# Shaping a nanobody against a bacterial SCP2 domain protein

The target is an SCP2 sterol-binding domain-containing protein from an Actinomycetes bacterium, and the binder is a nanobody (VHH). All structures and binding effects described here are computed, and none is measured.

Target sequence: MGGLNMPEFPTEDWFQAYVEAINASEEYAEFAATWEGDVVIQIDAEPDKGVTEDVHGLLDLWHGGCRGGGIVDEERAAAAEFAVRAPYSRWKDVIHGDLEPIKGLVQGKLRVRGDLPKILRYVKGTQELAYIAGQVDTTFPDES

Starting nanobody: EVQLVESGGGLVQAGGSLRLSCVASGIIVEDAMLAWYRQPPGNERDWVATIINEFTFYADSVKGRFTVSRDNAKNTLYLQMNSLEPEDTATYYCWDLDRKIWGQGTLVTVSS

Predicted complex (target, then binder):
């Protein structure tokens, strides 16, 4: 299975493509070389846009890479050191480059459970994760 | 004990400029993650600008008109406000993101 062309956000296939893209980035490896802590991307449902249930995407971020990830249940999501929560459409804005991630964090448009100051000190790493997400060849349920 | 003290507010005509200062004690401004917020009369505090390391970030409503900066020798954070509009009228607060400490605020009134 050579991978899915244009995986749909926010499916398991999309998160697997995202993990692969993170691990292919030399820039992320440099910018986040000292990062330790798994992060859950929590995507709140917007049923009118085709996302009928909340999605929790785990990223096991470690020392400039991602040791694995994918969709997890709420119990596993709660165990992660960090969670970043927003509605589906706001995550779509991040992926399209319409919401800059540091601005989103400081404005509370991306809500953090965990040590927000730690995330903010990794400015370039945080920006690179958003850039990489925008490079995944993505389809969206409300754009079909 | 950490304290943040804002100053430089006042009455200014639309189109004018002001520079706000936030003098810190008990922390080193050079190492801090600092922000400016503002609270318009009868409204909630809105984010204005943030400085983290060498990076600066601005709300869309002020981008191009406001500049956040540090003077490390004076342990002071600044907000340079140009092309002021009546909608910029607010009490402006300095905020330490890490320590979650607010200053007391300084009032800026922009008259038409």
């Amino acid at each position: 299975m050579g991978g899915l062309n244009m995986p749909e956000f926010p499916t398991e296939d999309w998160f697997q493509a995202y993990v692969e893209a993170i691990n292919a980035s030399e820039e992320y490896a440099e910018f986040a070389a000292t990062w330790e802590g798994d992060v859950v991307i929590q995507i709140d449902a917007e049923p009118d846009k085709g996302v009928t249930e909340d999605v929790h995407g785990l990223l096991d971020l470690w020392h400039g890479g991602c040791r694995g990830g994918g969709i997890v249940d709420e119990e596993r999501a709660a165990a992660a050191e960090f969670a970043v929560r927003a509605p589906y459409s706001r995550w779509k804005d991040v992926i399209h480059g319409d919401l800059e991630p540091i601005k989103g964090l400081v404005q509370g448009k991306l809500r953090v459970r965990g040590d927000l100051p730690k995330i903010l000190r990794y400015v370039k790493g945080t920006q690179e994760l958003a850039y990489i997400a925008g490079q995944v060849d993505t389809t969206f349920p409300d754009e079909s | 004990e950490v304290q943040l003290v804002e100053s430089g507010g006042g009455l200014v005509q639309a189109g004018g400029s002001l520079r706000l200062s936030c003098v810190a004690s008990g922390i080193i401004v050079e190492d801090a993650m600092l922000a400016w917020y503002r609270q318009p009369p009868g409204n909630e505090r809105d984010w204005v600008a943030t400085i983290i390391n060498e990076f600066t970030f601005y709300a869309d409503s002020v981008k191009g008109r406001f500049t956040v900066s540090r003077d490390n020798a004076k342990n002071t954070l600044y907000l340079q406000m140009n092309s002021l509009e009546p909608e910029d009228t607010a009490t402006y607060y300095c905020w330490d993101l890490d320590r979650k400490i607010w200053g007391q605020g300084t009032l800026v009134t922009v008259s038409s």

Numbering runs sequentially along each chain and follows no antibody scheme. Every residue mentioned from 100 upward is the target's, and all lower numbers are the nanobody's.

The starting design sits on a mostly helical surface. In CDR2, I52 rests against target L120 and V123, F55 against V123 and K124, and F57 against E100, I102 and K103. Target K103 also makes a hydrogen bond with the backbone of Y58 and a salt bridge with framework D60, while framework W47 covers K103, V106 and Q107. Further along, M33 in CDR1 and D98 in CDR3 meet target P117 and R121. That arginine forms a salt bridge with D98 and a hydrogen bond with the backbone of D31.

Each mutant is compared with its parent, the best design up to that point.

## 1. What happens with I52->W and N53->W?

Result: The pair is predicted to diminish binding sharply. In the parent, these CDR2 residues face the target, I52 lying against L120 and V123 and N53 just grazing R121. The mutant cannot be placed reliably, so its contacts are unknown. Two adjacent tryptophans may simply be too bulky.

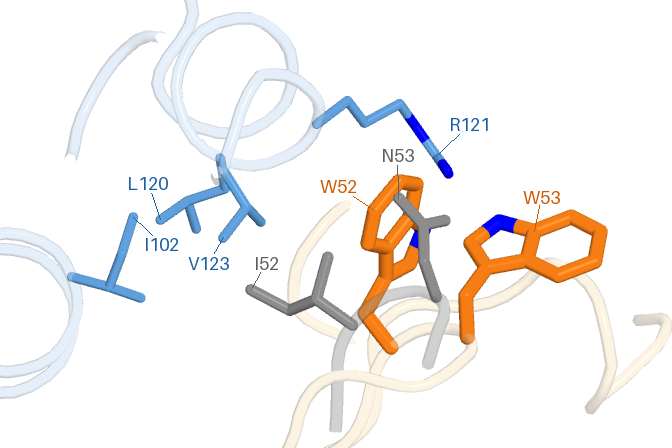
I52->W and N53->W overlaid on the parent's pose near target I102, L120, R121 and V123, with old side chains gray, new ones orange and target residues blue. In every panel, a dashed line is a polar contact in that particular model; a bond that most other predictions lack is treated as absent in the text.

## 2. How do F55->Y and F57->W fare?

Result: Together they are predicted to diminish binding. Y55 keeps the phenylalanine's contacts with target V123 and K124, with no evident partner for its hydroxyl. W57 hydrogen-bonds to E100 and touches I102 and V123, but gives up K103, while I52 loses V123. Neither edit can be blamed individually.

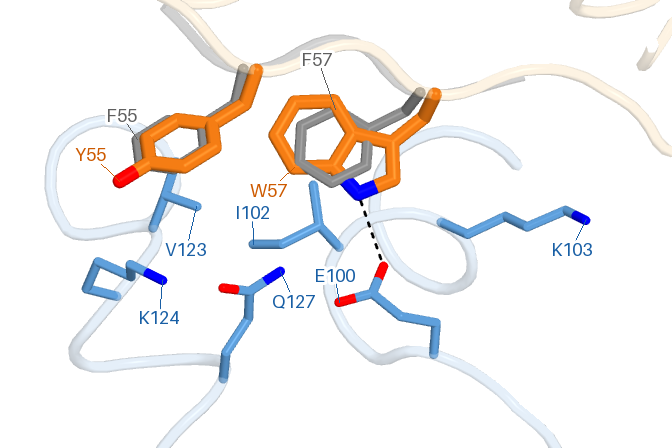
F55->Y and F57->W beside target E100, I102, K103, V123 and K124.

## 3. What do F57->L and D98->E do?

Result: A large drop in binding is predicted. E98 preserves the aspartate's contact with target P117 and its salt bridge to R121. L57, however, reaches only I102, where phenylalanine also covered E100 and K103. I52 loses V123, and the Y58 backbone loses its bond to K103, suggesting that leucine is too small to keep CDR2 seated.

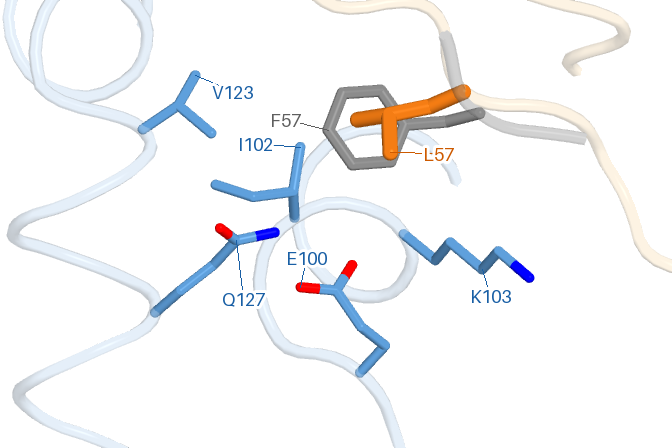
F57->L with target E100, I102, K103 and V123.

## 4. What follows from M33->F and N53->Y?

Result: These edits are predicted to diminish binding. F33 retains the methionine's contacts with target P117 and R121 and adds L120. Y53 lies along R121 and hydrogen-bonds to it, where asparagine only brushed it, and L97 settles against L116 and L120. These apparent gains do not explain the outcome.

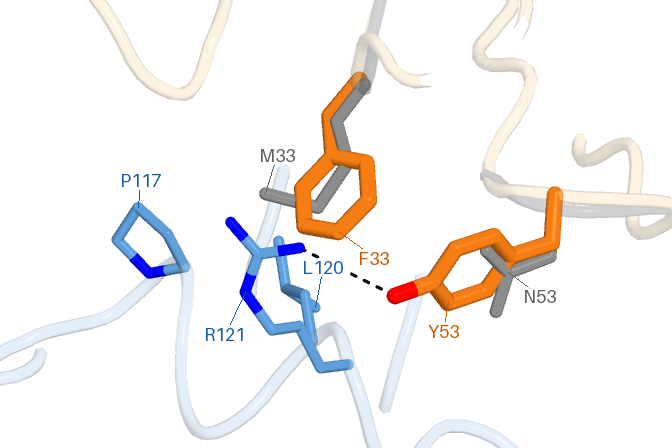
M33->F and N53->Y near target P117, L120 and R121.

## 5. How does the nanobody take I52->D and L97->M?

Result: Predicted binding falls steeply. No dependable pose emerges to show what replaces the contacts of I52 with target L120 and V123, or the faint ones of CDR3's L97 with V106 and L120. Aspartate is the likelier culprit, since burying a charge against hydrocarbon side chains is costly.

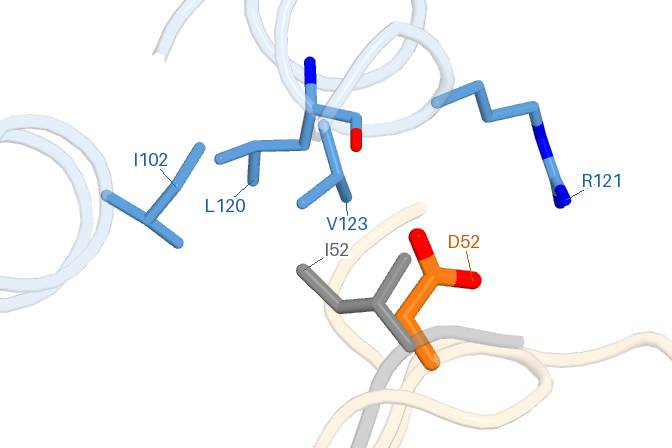
I52->D superimposed on the parent's pose by target I102, L120, R121 and V123.

## 6. What if M33->F comes with F55->Y?

Result: The combination is predicted to diminish binding. Both new rings keep their predecessors' partners, target P117 and R121 for F33, and V123 and K124 for Y55. L97 gains L116 and L120, while F57 slips off K103. That slip may matter, but the contacts offer no clear explanation.

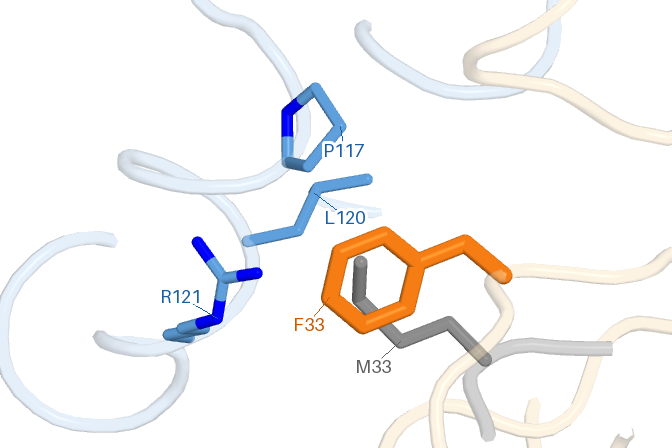
M33->F next to target P117, L120 and R121.

## 7. What comes of M33->Y and N53->Q?

Result: The computed effect is to diminish binding greatly. Y33 touches target P117 and hydrogen-bonds to its backbone, but abandons the contact methionine had with R121. Q53 only skims L120, R121 and V123, adding little to asparagine's light touch on R121. The new hydrogen bond may be poor compensation for leaving the arginine.

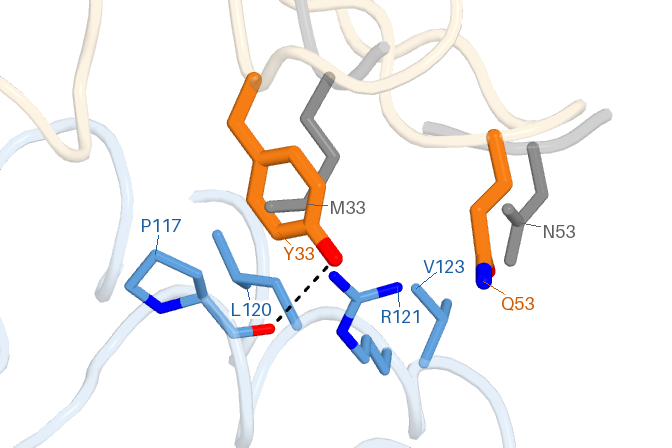
N53->Q and M33->Y among target P117, L120, R121 and V123.

## 8. What is the effect of N53->Y and F57->I?

Result: This mutant is predicted to bind far more weakly. Its position on the target is unresolved. Y53, replacing a marginal neighbor of target R121, was compatible with a defined pose in mutant 4, so suspicion falls on I57. Like leucine, it lacks the broad ring that spans E100, I102 and K103.

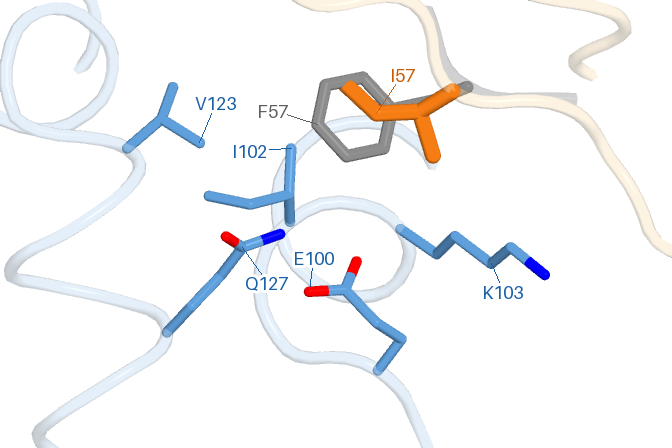
F57->I facing target E100, I102, K103 and V123.

## 9. Where do F57->M and D98->Y lead?

Result: They are predicted to diminish binding severely. The modelled complex is too uncertain to read, but two features of the parent are removed. Methionine replaces the ring against target E100, I102 and K103, and neutral tyrosine cannot reproduce the salt bridge to R121. Either loss could contribute.

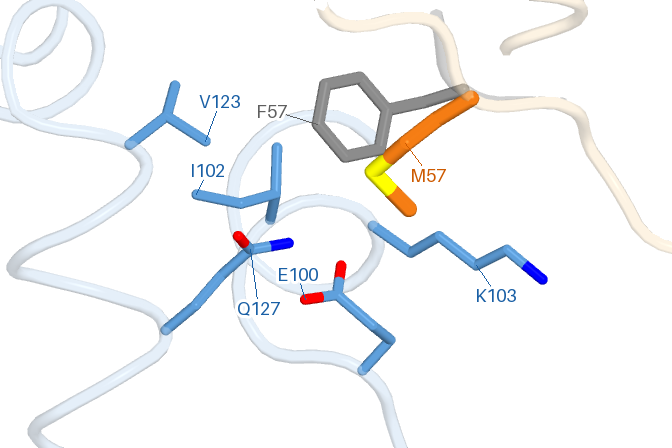
F57->M alongside target E100, I102, K103 and V123.

## 10. What if F57->W comes with D98->E?

Result: The pair is predicted to boost binding greatly, and this mutant becomes the parent. W57 hydrogen-bonds to target E100, holds I102 and K103, and extends to V123, which I52 releases. E98 keeps P117 and the salt bridge to R121.

Mutant 3 differs only in having leucine at 57, so tryptophan is clearly preferred of the two, probably for its wide ring and hydrogen-bonding NH. Yet W57 also appears in mutant 2, alongside Y55 and D98, so the gain over phenylalanine cannot be assigned to it alone.

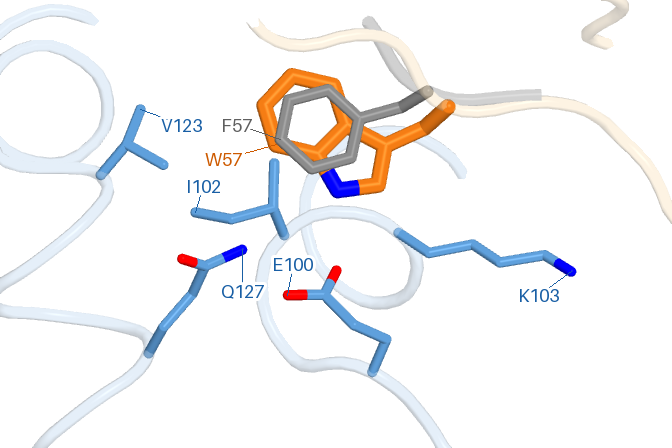
F57->W with target E100, I102, K103 and V123.

## 11. What do N53->E and L97->F change?

Result: They are predicted to boost binding, and both pass into the new parent. L97 only grazed target V106, P117 and L120, whereas F97 sits firmly against V106 and L120. E53 comes lightly up to R121, where N53 had no consistent contact in the preceding parent. Better filling of a hydrophobic gap is a plausible cause, though attraction between glutamate and arginine may help too.

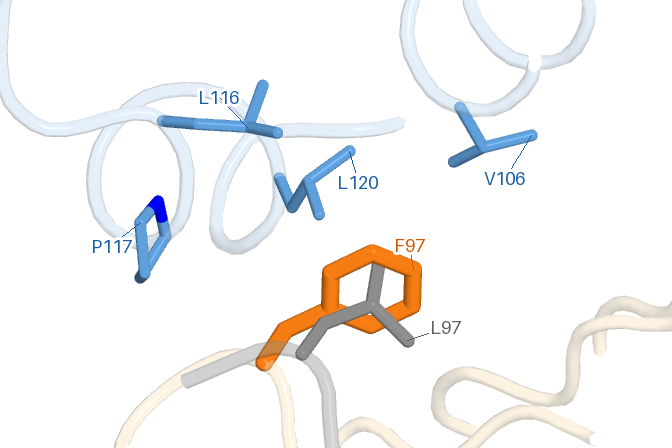
L97->F amid target V106, L116, P117 and L120.

## 12. How do I52->L and F97->V play out?

Result: Predicted binding is much diminished. In this parent I52 touches target L120 and V123, but L52 leaves both for R121. The small V97 loses the ring's contacts with V106 and L120 and only brushes P117. Both edits retreat from the hydrophobic patch, suggesting that shape and reach matter as well as nonpolar character.

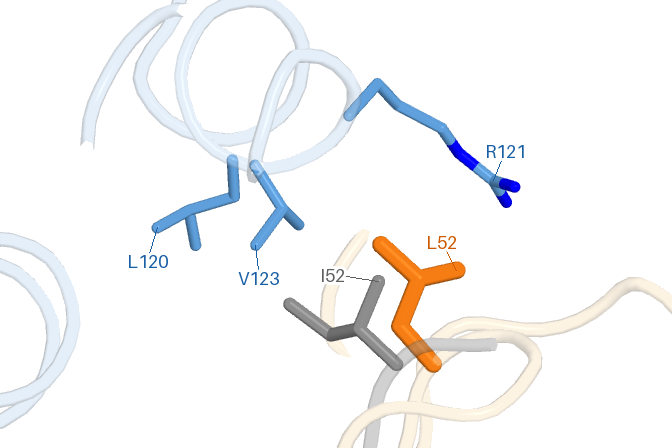
I52->L near target L120, R121 and V123.

## 13. What happens with Y58->S and E98->L?

Result: These edits are predicted to diminish binding substantially. S58 keeps the hydrogen bond to target K103, which uses the nanobody's backbone. L98 still touches P117 but cannot form glutamate's salt bridge to R121. The missing charge is the likeliest explanation, although removing the tyrosine ring may have its own cost.

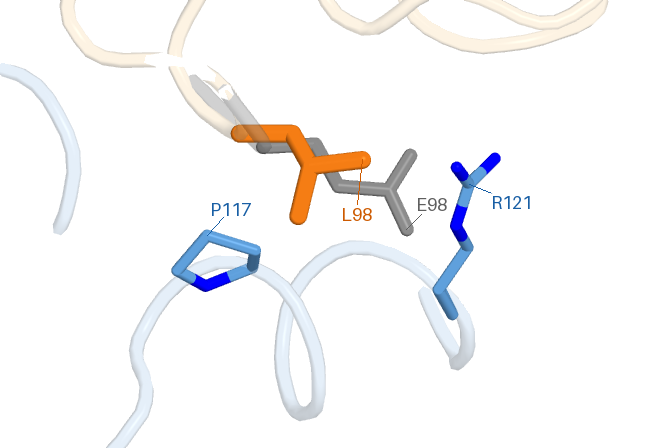
E98->L beside target P117 and R121.

## 14. What do M33->F and E53->P do?

Result: A steep decline in binding is predicted. The mutant finds no trustworthy placement. In the parent, M33 fits against target P117, L120 and R121, and E53 lightly touches R121. Earlier F33 mutants kept a defined pose, so proline may be distorting CDR2, or F33 may crowd the now larger residue at 97.

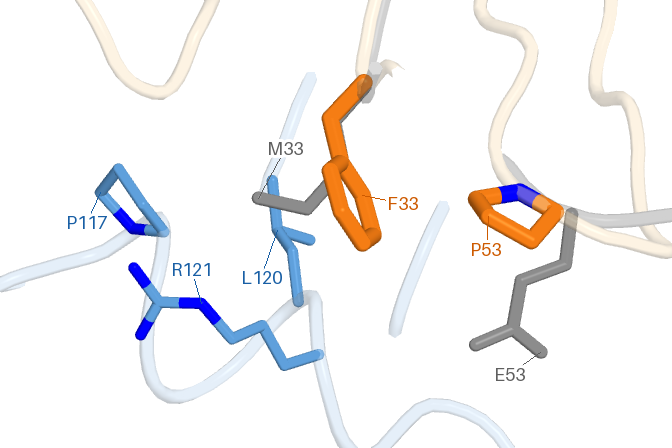
M33->F and E53->P laid over the parent's pose near target P117, L120 and R121.

## 15. How do M33->D and F97->M fare?

Result: The two are predicted to diminish binding heavily. How the mutant sits remains uncertain. Aspartate is short and charged, probably a poor substitute for methionine against target P117 and L120, even with R121 nearby. M97 also gives up the ring that met V106 and L120.

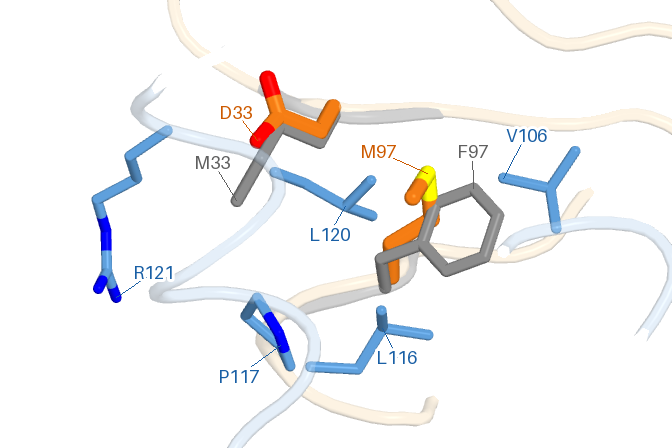
M33->D and F97->M set on the parent's pose with target V106, L116, P117, L120 and R121.

## 16. What follows from T50->R and Y58->F?

Result: Binding is predicted to be greatly diminished. No convincing pose is found. In the parent, T50 in CDR2 just reaches target V106, and a long, charged arginine may not fit beside that hydrophobic residue. Phenylalanine at 58 could in principle retain the backbone bond to K103, making R50 the stronger suspect.

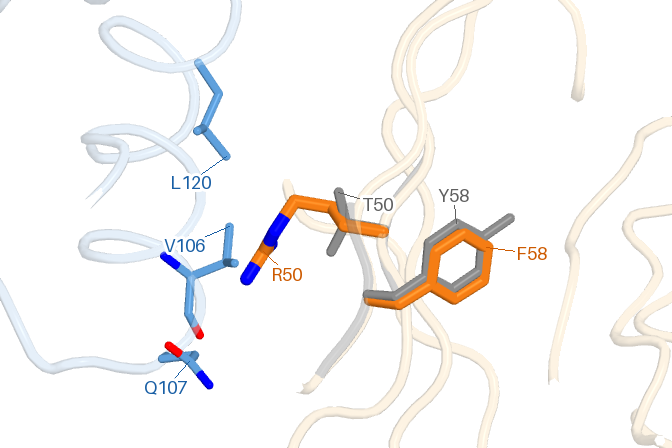
T50->R and Y58->F overlaid on the parent's pose near target V106, Q107 and L120.

## What does this target want from a binder?

The best design is mutant 11, which carries N53->E, F57->W, L97->F and D98->E. It has a confidently modelled interface and is predicted to bind far better than the start.

Final nanobody: EVQLVESGGGLVQAGGSLRLSCVASGIIVEDAMLAWYRQPPGNERDWVATIIEEFTWYADSVKGRFTVSRDNAKNTLYLQMNSLEPEDTATYYCWDFERKIWGQGTLVTVSS

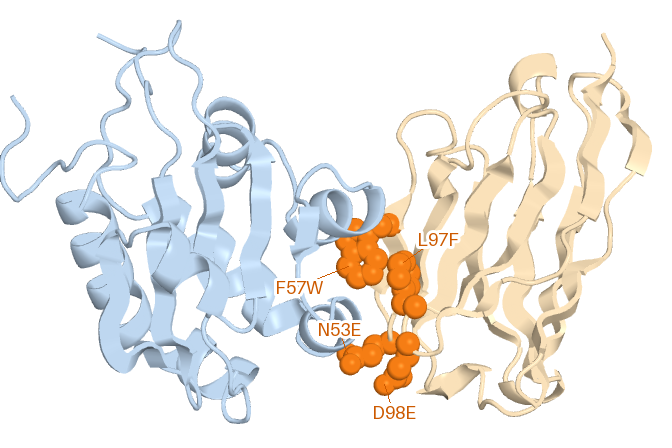
The whole final complex, with the target pale blue, the nanobody pale orange and side chains that differ from the start as orange spheres.

The predictions favor well-fitted hydrophobic side chains over the target's helices: M33 against P117, L120 and R121, I52 against L120 and V123, F55 against V123 and K124, and F97 against V106 and L120. At 57 they favor a large aromatic residue, with tryptophan in the best design touching I102 and V123 and hydrogen-bonding to E100.

Around this patch, the favored design pairs acids with the target's positive charges, E98 with R121 and D60 with K103. The Y58 backbone also holds K103, and W47 covers K103, V106 and Q107, though W47 and D60 are never varied. E53 is peripheral.

Because the edits come in pairs, individual preferences remain inferences. The predictions argue against aspartate at 33 or 52, arginine at 50, proline at 53, a non-aromatic residue at 57, a smaller one at 97, and losing the acid at 98. Extra bulk is no general remedy either, as every mutant with a ring at 33 or 52, or tyrosine at 55, is predicted to bind less well than its parent.